Student: The target is RNA polymerase, sigma-24 subunit, ECF subfamily: MLASANIPELQQRIALFDDQSAYKELFAHFYKSLQQFAASIVRSHEVAEEIVSDVFIKVWKKRAGLTRINNLKLYLFISTRNGALNYLRTRKKIIMQPDQYFVQLQSIYFNPEKLMLTAEMMNRVQKAINDLPPRCQLIFKLIKEDGLKYREVADLLHISVKTVENQMAIAIRKIGLAIHFDIRTTMSS

The starting minibinder is: SLNWLERFAIELQFLNVLEAQGISYDSLSPEERARHFREFLEKHFPELATPEYLEIMRKSMDNE

Structure prediction before any mutation:
């Protein structure tokens, strides 16, 4: 549903036509991803919600300028990062280095899917993702769940593209081992 | 339709099959990647072996 949103089209409707429906759709599309990302930094789901809300208030207030933003997804993630870092610096007196951005993310809700895959395999995959080291898990989710490119994640987290590549390789290997048994069983039949 | 997690699980199964065959995904040309993945889906997940899903999965695996 939300994965099919035409972000450039929403961007134009908001900027040129003050389209509140497009703004609400943009918010709905990005809210979960940005909230989870902010929460990984501020370690509070309530504060993360406030940070994301403030980002979108600013998006609306400055909406005429949205047409000048080439990559709205990356812009929203950077804006959220900056809001989270400002919160830590001003409210908690914490100055966070880029290598400290990680906490274990927790899925807000599990929504049972109609499976073409076995429930056991999907549980193994989910457990393997949850067991990744925090930085590895964050990078993995930004790329696979949130759809950011390797370079975009490197920019966002102030790490090298090589580090992103290495962390993704680690994630894929660890998660892949979790389903290795199912592959052999399927192939032998 | 498959969510991102289900698509990723299928990607992993494909990569494990290639590994079991001694094939490195990174060493394959784009055409070879597409052929191997199509054959994998036709064998193991035939209901997903459609042009639409083949392109979606290709873009995901190659980070496009």
């Amino acid at each position: 549903m939300l994965a099919s949103a035409n972000i450039p089209e929403l961007q134009q409707r908001i900027a040129l036509f003050d389209d509140q429906s497009a703004y609400k759709e943009l918010f709905a599309h990005f809210y979960k991803s940005l909230q989870q990302f902010a929460a990984s930094i501020v370690r509070s789901h309530e504060v993360a919600e406030e940070i994301v809300s403030d980002v979108f208030i600013k998006v609306w207030k400055k909406r005429a300028g949205l047409t000048r933003i080439n990559n709205l997804k990356l812009y929203l993630f950077i804006s959220t990062r900056n809001g989270a870092l400002n919160y830590l610096r001003t409210r908690k007196k914490i100055i966070m280095q880029p290598d400290q951005y990680f906490v274990q993310l927790q899925s807000i809700y599990f929504n049972p899917e109609k499976l073409m895959l076995t429930a056991e395999m999907m549980n193994r995959v989910q457990k393997a993702i949850n067991d990744l080291p925090p930085r590895c898990q964050l990078i993995f989710k930004l790329i696979k769940e949130d759809g950011l490119k390797y370079r975009e994640v490197a920019d966002l987290l102030h790490i090298s593209v090589k580090t992103v590549e290495n962390q993704m390789a680690i994630a894929i290997r660890k998660i892949g081992l979790a389903i290795h048994f199912d592959i052999r069983t399927t192939m032998s039949s | 339709s498959l969510n991102w997690l289900e698509r990723f699980a299928i990607e992993l199964q494909f990569l494990n099959v290639l590994e079991a065959q001694g094939i490195s995904y990174d060493s394959l040309s784009p055409e070879e990647r597409a052929r191997h993945f199509r054959e994998f889906l036709e064998k193991h997940f035939p209901e997903l072996a459609t042009p639409e899903y083949l392109e979606i999965m290709r873009k995901s695996m190659d980070n496009e």

Tutor: Every structure and change in binding we discuss is computed, and none is measured.

Student: What happens when the binder's Asn16 goes to Gln?

Tutor: Predicted affinity is essentially unchanged, so the starting design stays. Asn16, in the first helix, hydrogen-bonds to the backbone of the target's Gly176 and rests against its Ile183. The longer Gln only grazes that area, though small contacts gained elsewhere may compensate.

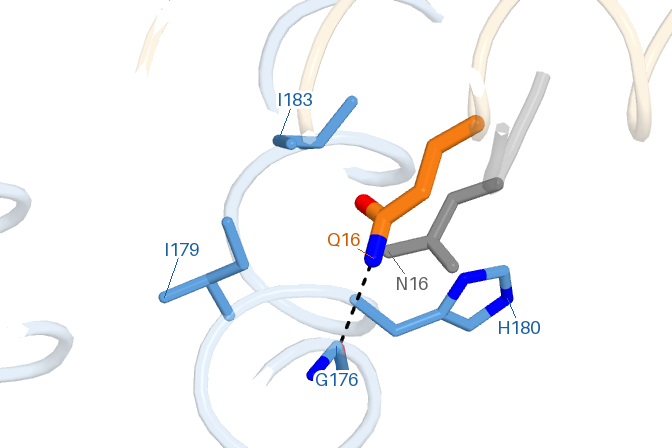
Asn16 to Gln beside the target's Gly176, Ile179, His180 and Ile183, with the old side chain gray, the new one orange and target residues blue. The close-ups each come from a single predicted structure, whose polar contacts are dashed; a bond that most other predictions lack is treated as absent in the text.

Student: And Ala9 to Val together with Asn16 to Gln?

Tutor: That is a predicted gain, and both mutations enter the best design so far. Ala9, also in the first helix, reaches only the target's Met122, whereas Val adds Leu117, Met121, Val125 and Ile179. Gln16 now makes the hydrogen bond to Gly176. Since Gln16 alone made little difference, the likely cause is Val filling a hydrophobic hollow.

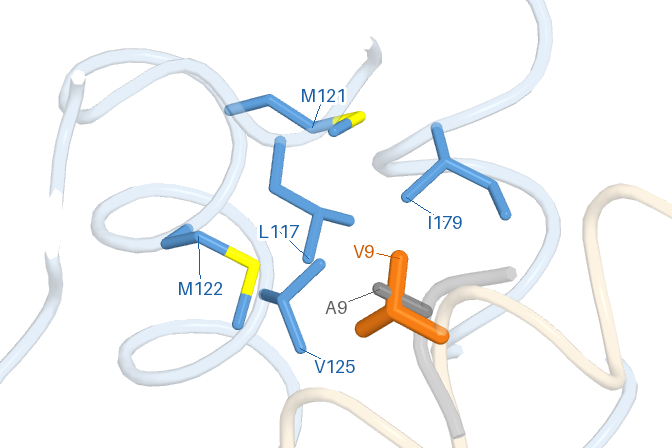
Ala9 to Val among the target's Leu117, Met121, Met122, Val125 and Ile179.

Student: What about Leu5 to Tyr with Glu52 to Asp?

Tutor: This mutant is predicted to bind more weakly than the best design so far. Leu5 nestles among the target's Ile108, Phe110, Met122, Val125 and Ile129. Tyr gains a hydrogen bond to the Met122 backbone but loses both isoleucines and the phenylalanine. Position 52, in the third helix, has no lasting target contact either way. A poorly fitting ring is plausible, but the two mutations can't be separated.

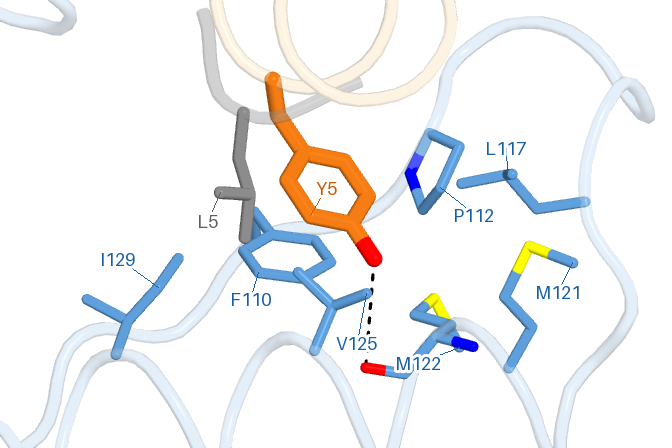
Leu5 to Tyr, with target residues including Phe110, Met122, Val125 and Ile129.

Student: How does Trp4 to Arg fare?

Tutor: It brings a large predicted loss. Trp4, early in the first helix, lies against the target's Ile108, Phe140, Lys144 and Glu145, and hydrogen-bonds to that glutamate. With Arg, no reliable bound arrangement emerges, so I can't describe new contacts. The broad aromatic ring probably provides an anchor that a flexible, charged chain cannot.

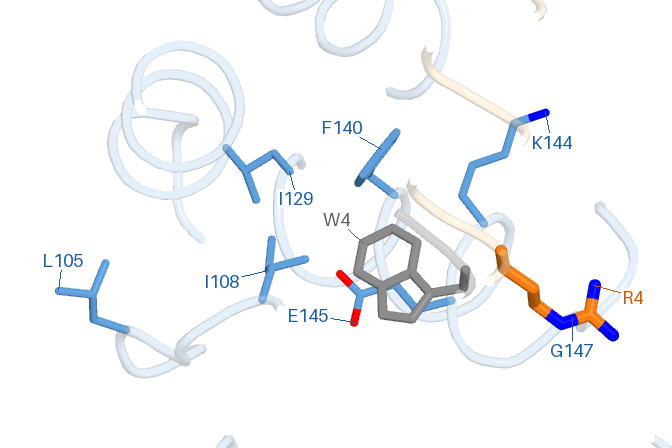
Trp4 to Arg near the target's Ile108, Phe140, Lys144 and Glu145.

Student: Suppose we combine Glu11 to Lys and Glu64 to Ala?

Tutor: Predicted affinity is much lower. Glu11 forms a salt bridge with the target's Lys144, and the mutation puts two positive charges side by side instead. The binder also shifts on the target. At its tail, Glu64 only brushes the target's Lys149, and Ala makes no consistent contact. Repulsion is the likelier explanation, though this pair doesn't isolate it.

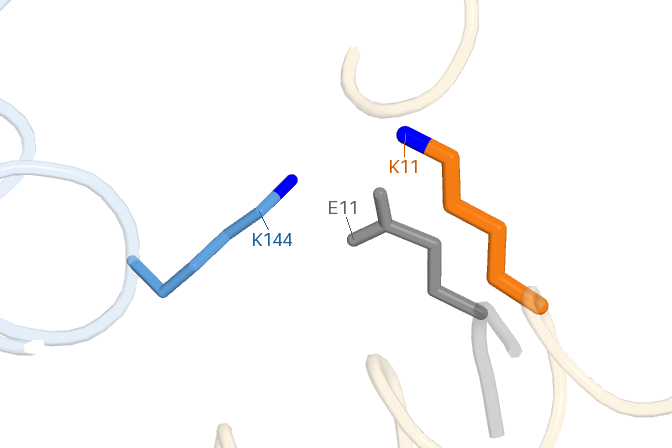
Glu11 to Lys beside the target's Lys144.

Student: What does Gln13 to Met do?

Tutor: The mutant is predicted to bind more tightly and becomes the best design so far. Gln13, in the first helix, makes only glancing contact with the target, while Met settles against its Leu117, Met121 and Ile179. A flexible nonpolar chain seems to suit this greasy surface better than a polar amide.

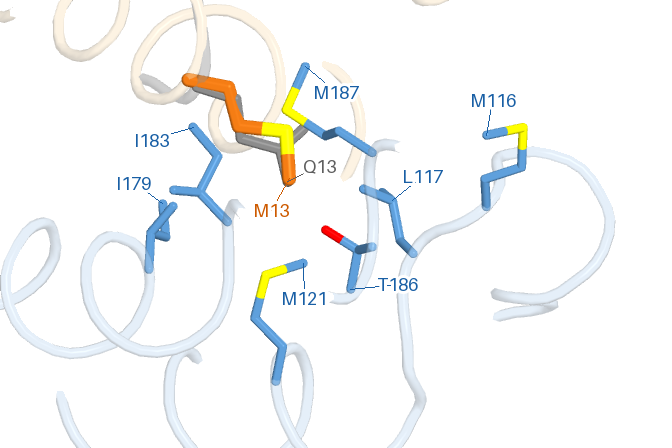
Gln13 to Met, with target residues including Leu117, Met121 and Ile179.

Student: And Met61 to Lys?

Tutor: That gives a predicted loss. Met61, near the binder's C-terminus, just grazes the target's Lys144, and the new Lys has no stable contact. Nearby, the binder loses backbone hydrogen bonds from Ser60 to the target's Lys144 and from Asn63 to its Leu148. Met may help hold this end in position.

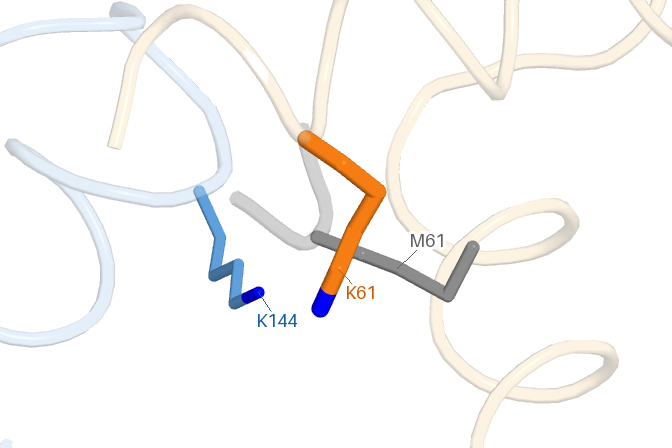
Met61 to Lys near the target's Lys144.

Student: What if Phe8 goes to His?

Tutor: There is a large predicted loss. Phe8, in the first helix, sits among the target's Phe140, Lys144, Ile172 and Ile175. His keeps all but Ile172, yet its ring is smaller and more polar. Burying it in this mostly hydrophobic site probably costs more than the similar contacts suggest.

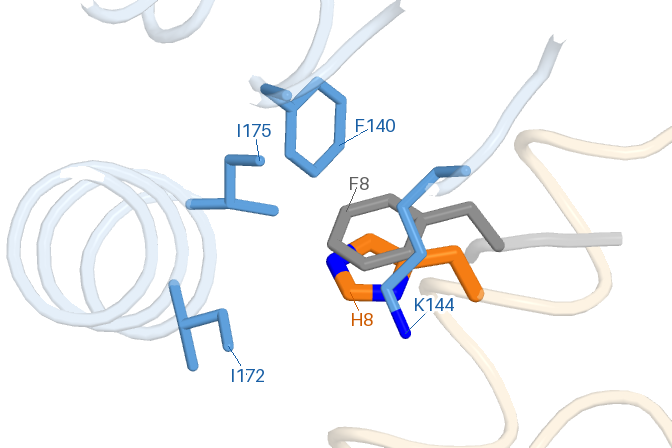
Phe8 to His among the target's Phe140, Lys144, Ile172 and Ile175.

Student: How about Glu11 to Tyr?

Tutor: Predicted affinity is lower. The salt bridge to the target's Lys144 disappears, and Tyr finds no regular partner. The binder's Ser60 and Asn63 lose backbone hydrogen bonds to the target too. Since even a neutral replacement does worse, the negative charge itself appears useful.

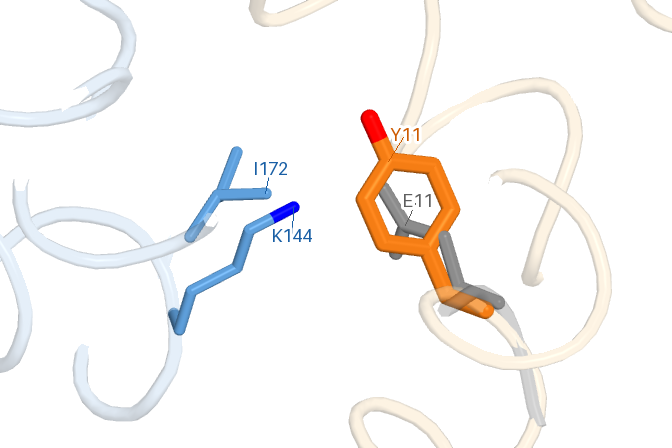
Glu11 to Tyr near the target's Lys144 and Ile172.

Student: What comes of Met61 to Asp?

Tutor: It is predicted to bind more weakly. Asp forms no salt bridge with the target's Lys144 and gives up Met's light contact there, while Ser60 and Asn63 again lose hydrogen bonds to the target. Both charges do worse at 61, which suggests that Met's nonpolar character is what matters.

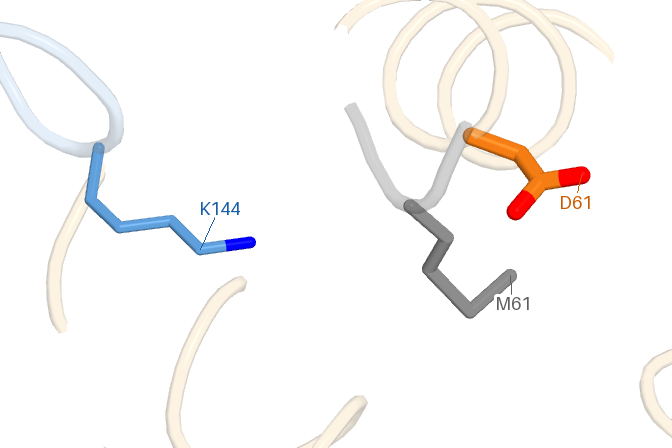
Met61 to Asp near the target's Lys144.

Student: And Leu2 to Tyr?

Tutor: The result is a predicted loss. Leu2, in the loop before the first helix, leans on the target's Leu115, and Tyr fails to keep that contact. The binder's Glu6 gains hydrogen bonds to the backbone of the target's Met116 and Leu117, but these apparently don't compensate.

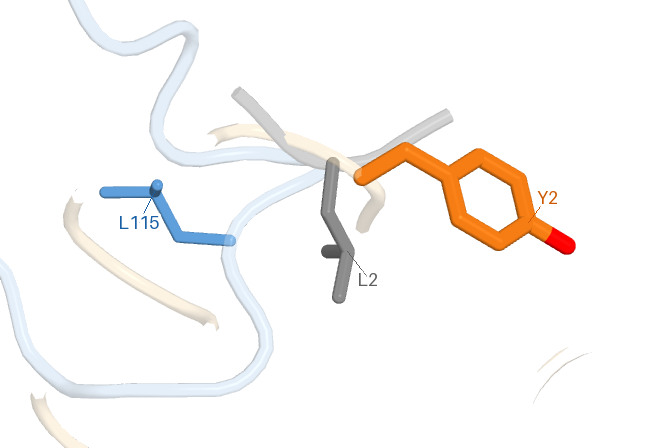
Leu2 to Tyr beside the target's Leu115.

Student: What is the effect of Asn63 to Leu?

Tutor: Predicted affinity drops. Asn63, in the binder's tail, hydrogen-bonds to the backbone of the target's Leu148 and Tyr150 and lies against Lys149 and Tyr150. Leu is similar in size, but its side chain cannot hydrogen-bond, and it holds none of these contacts. Exposed backbone here seems to need a polar partner.

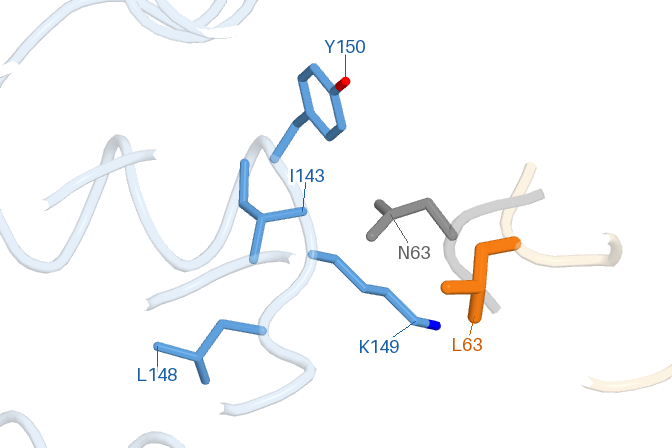
Asn63 to Leu near the target's Ile143, Leu148, Lys149 and Tyr150.

Student: What about Phe37 to Arg?

Tutor: It yields a predicted gain and is kept in the best design so far. Neither residue at this second-helix position has a lasting contact with the target. Elsewhere, the binder's Ile10, Leu12 and Phe45 pick up the target's Leu117, Ile172 and Leu115, respectively. The effect may be indirect, and the contacts don't show how it arises.

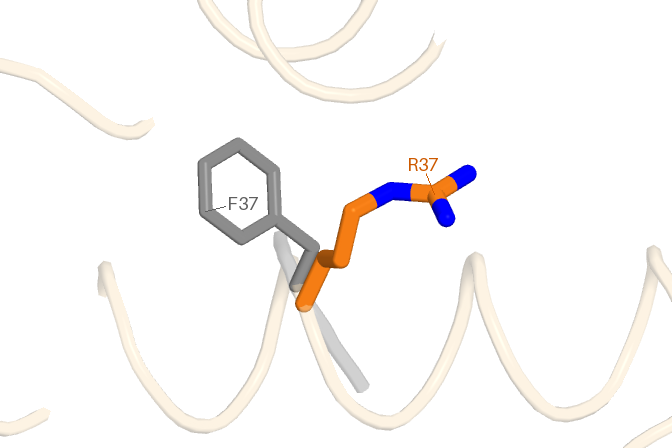
Phe37 to Arg, with no target residue close enough to be drawn.

Student: And Lys43 to Glu?

Tutor: Predicted affinity stays about level, and the mutation isn't carried forward. Lys43, in the second helix, touches the target's Thr186, while Glu makes no steady contact. That contact probably contributes little.

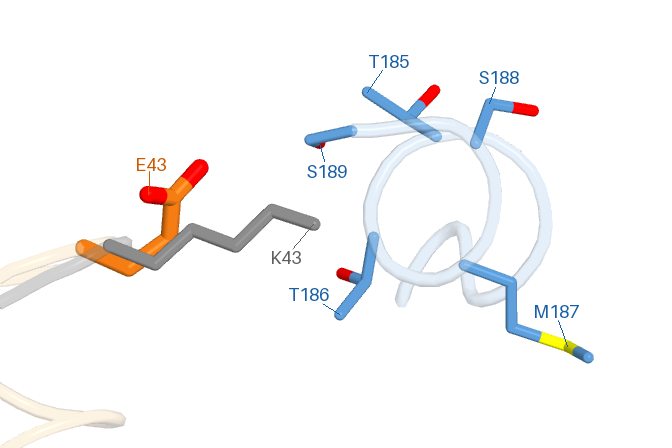
Lys43 to Glu beside the target's stretch from Thr185 to Ser189.

Student: How does Leu2 to Glu turn out?

Tutor: This mutant is predicted to bind more weakly. Like Tyr, Glu loses Leu2's contact with the target's Leu115, and the binder's Phe45 loses that partner as well. Both results suggest that an aliphatic side chain fits best here.

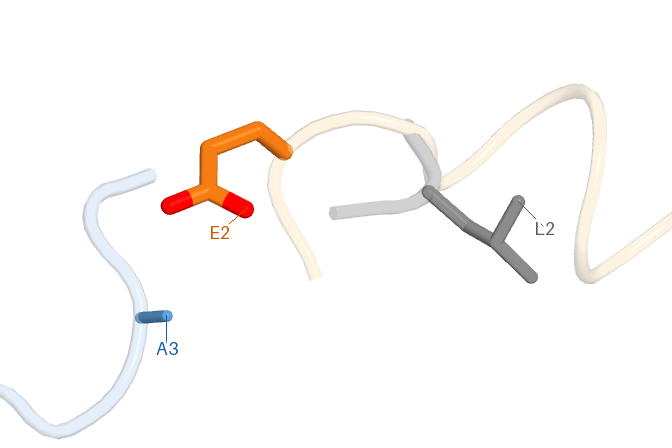
Leu2 to Glu with the target's Ala3, the old binder laid onto the new pose.

Student: Which design is best overall?

Tutor: The one combining Ala9 to Val, Gln13 to Met, Asn16 to Gln and Phe37 to Arg, whose predicted affinity is far higher than the starting design's: SLNWLERFVIELMFLQVLEAQGISYDSLSPEERARHRREFLEKHFPELATPEYLEIMRKSMDNE

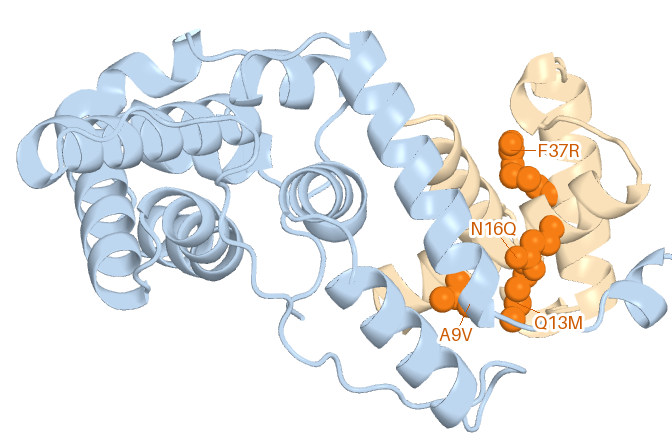
The whole final complex, with the target pale blue, the binder pale orange and side chains that differ from the start as orange spheres.

Student: So what does this target want from a binder?

Tutor: The predictions favor a first helix with a hydrophobic face: aromatic Trp4 and Phe8 against the target's Phe140 and Lys144, and nonpolar Val9 and Met13, probably with Leu5, on the patch formed by its Leu117, Met121, Met122, Val125 and Ile179. Around that core, they favor Leu2 against the target's Leu115, acidic Glu11 opposite its Lys144, and Asn63 hydrogen-bonding to its backbone at Leu148 and Tyr150. Arg is preferred to Phe at binder position 37 for unclear reasons, while 16 and 43 tolerate the changes tried. The predictions argue against trading the aromatic anchors for charged or more polar residues, removing the acid at 11, placing Tyr or Glu at 2, putting a charge at 61, or making 63 hydrophobic.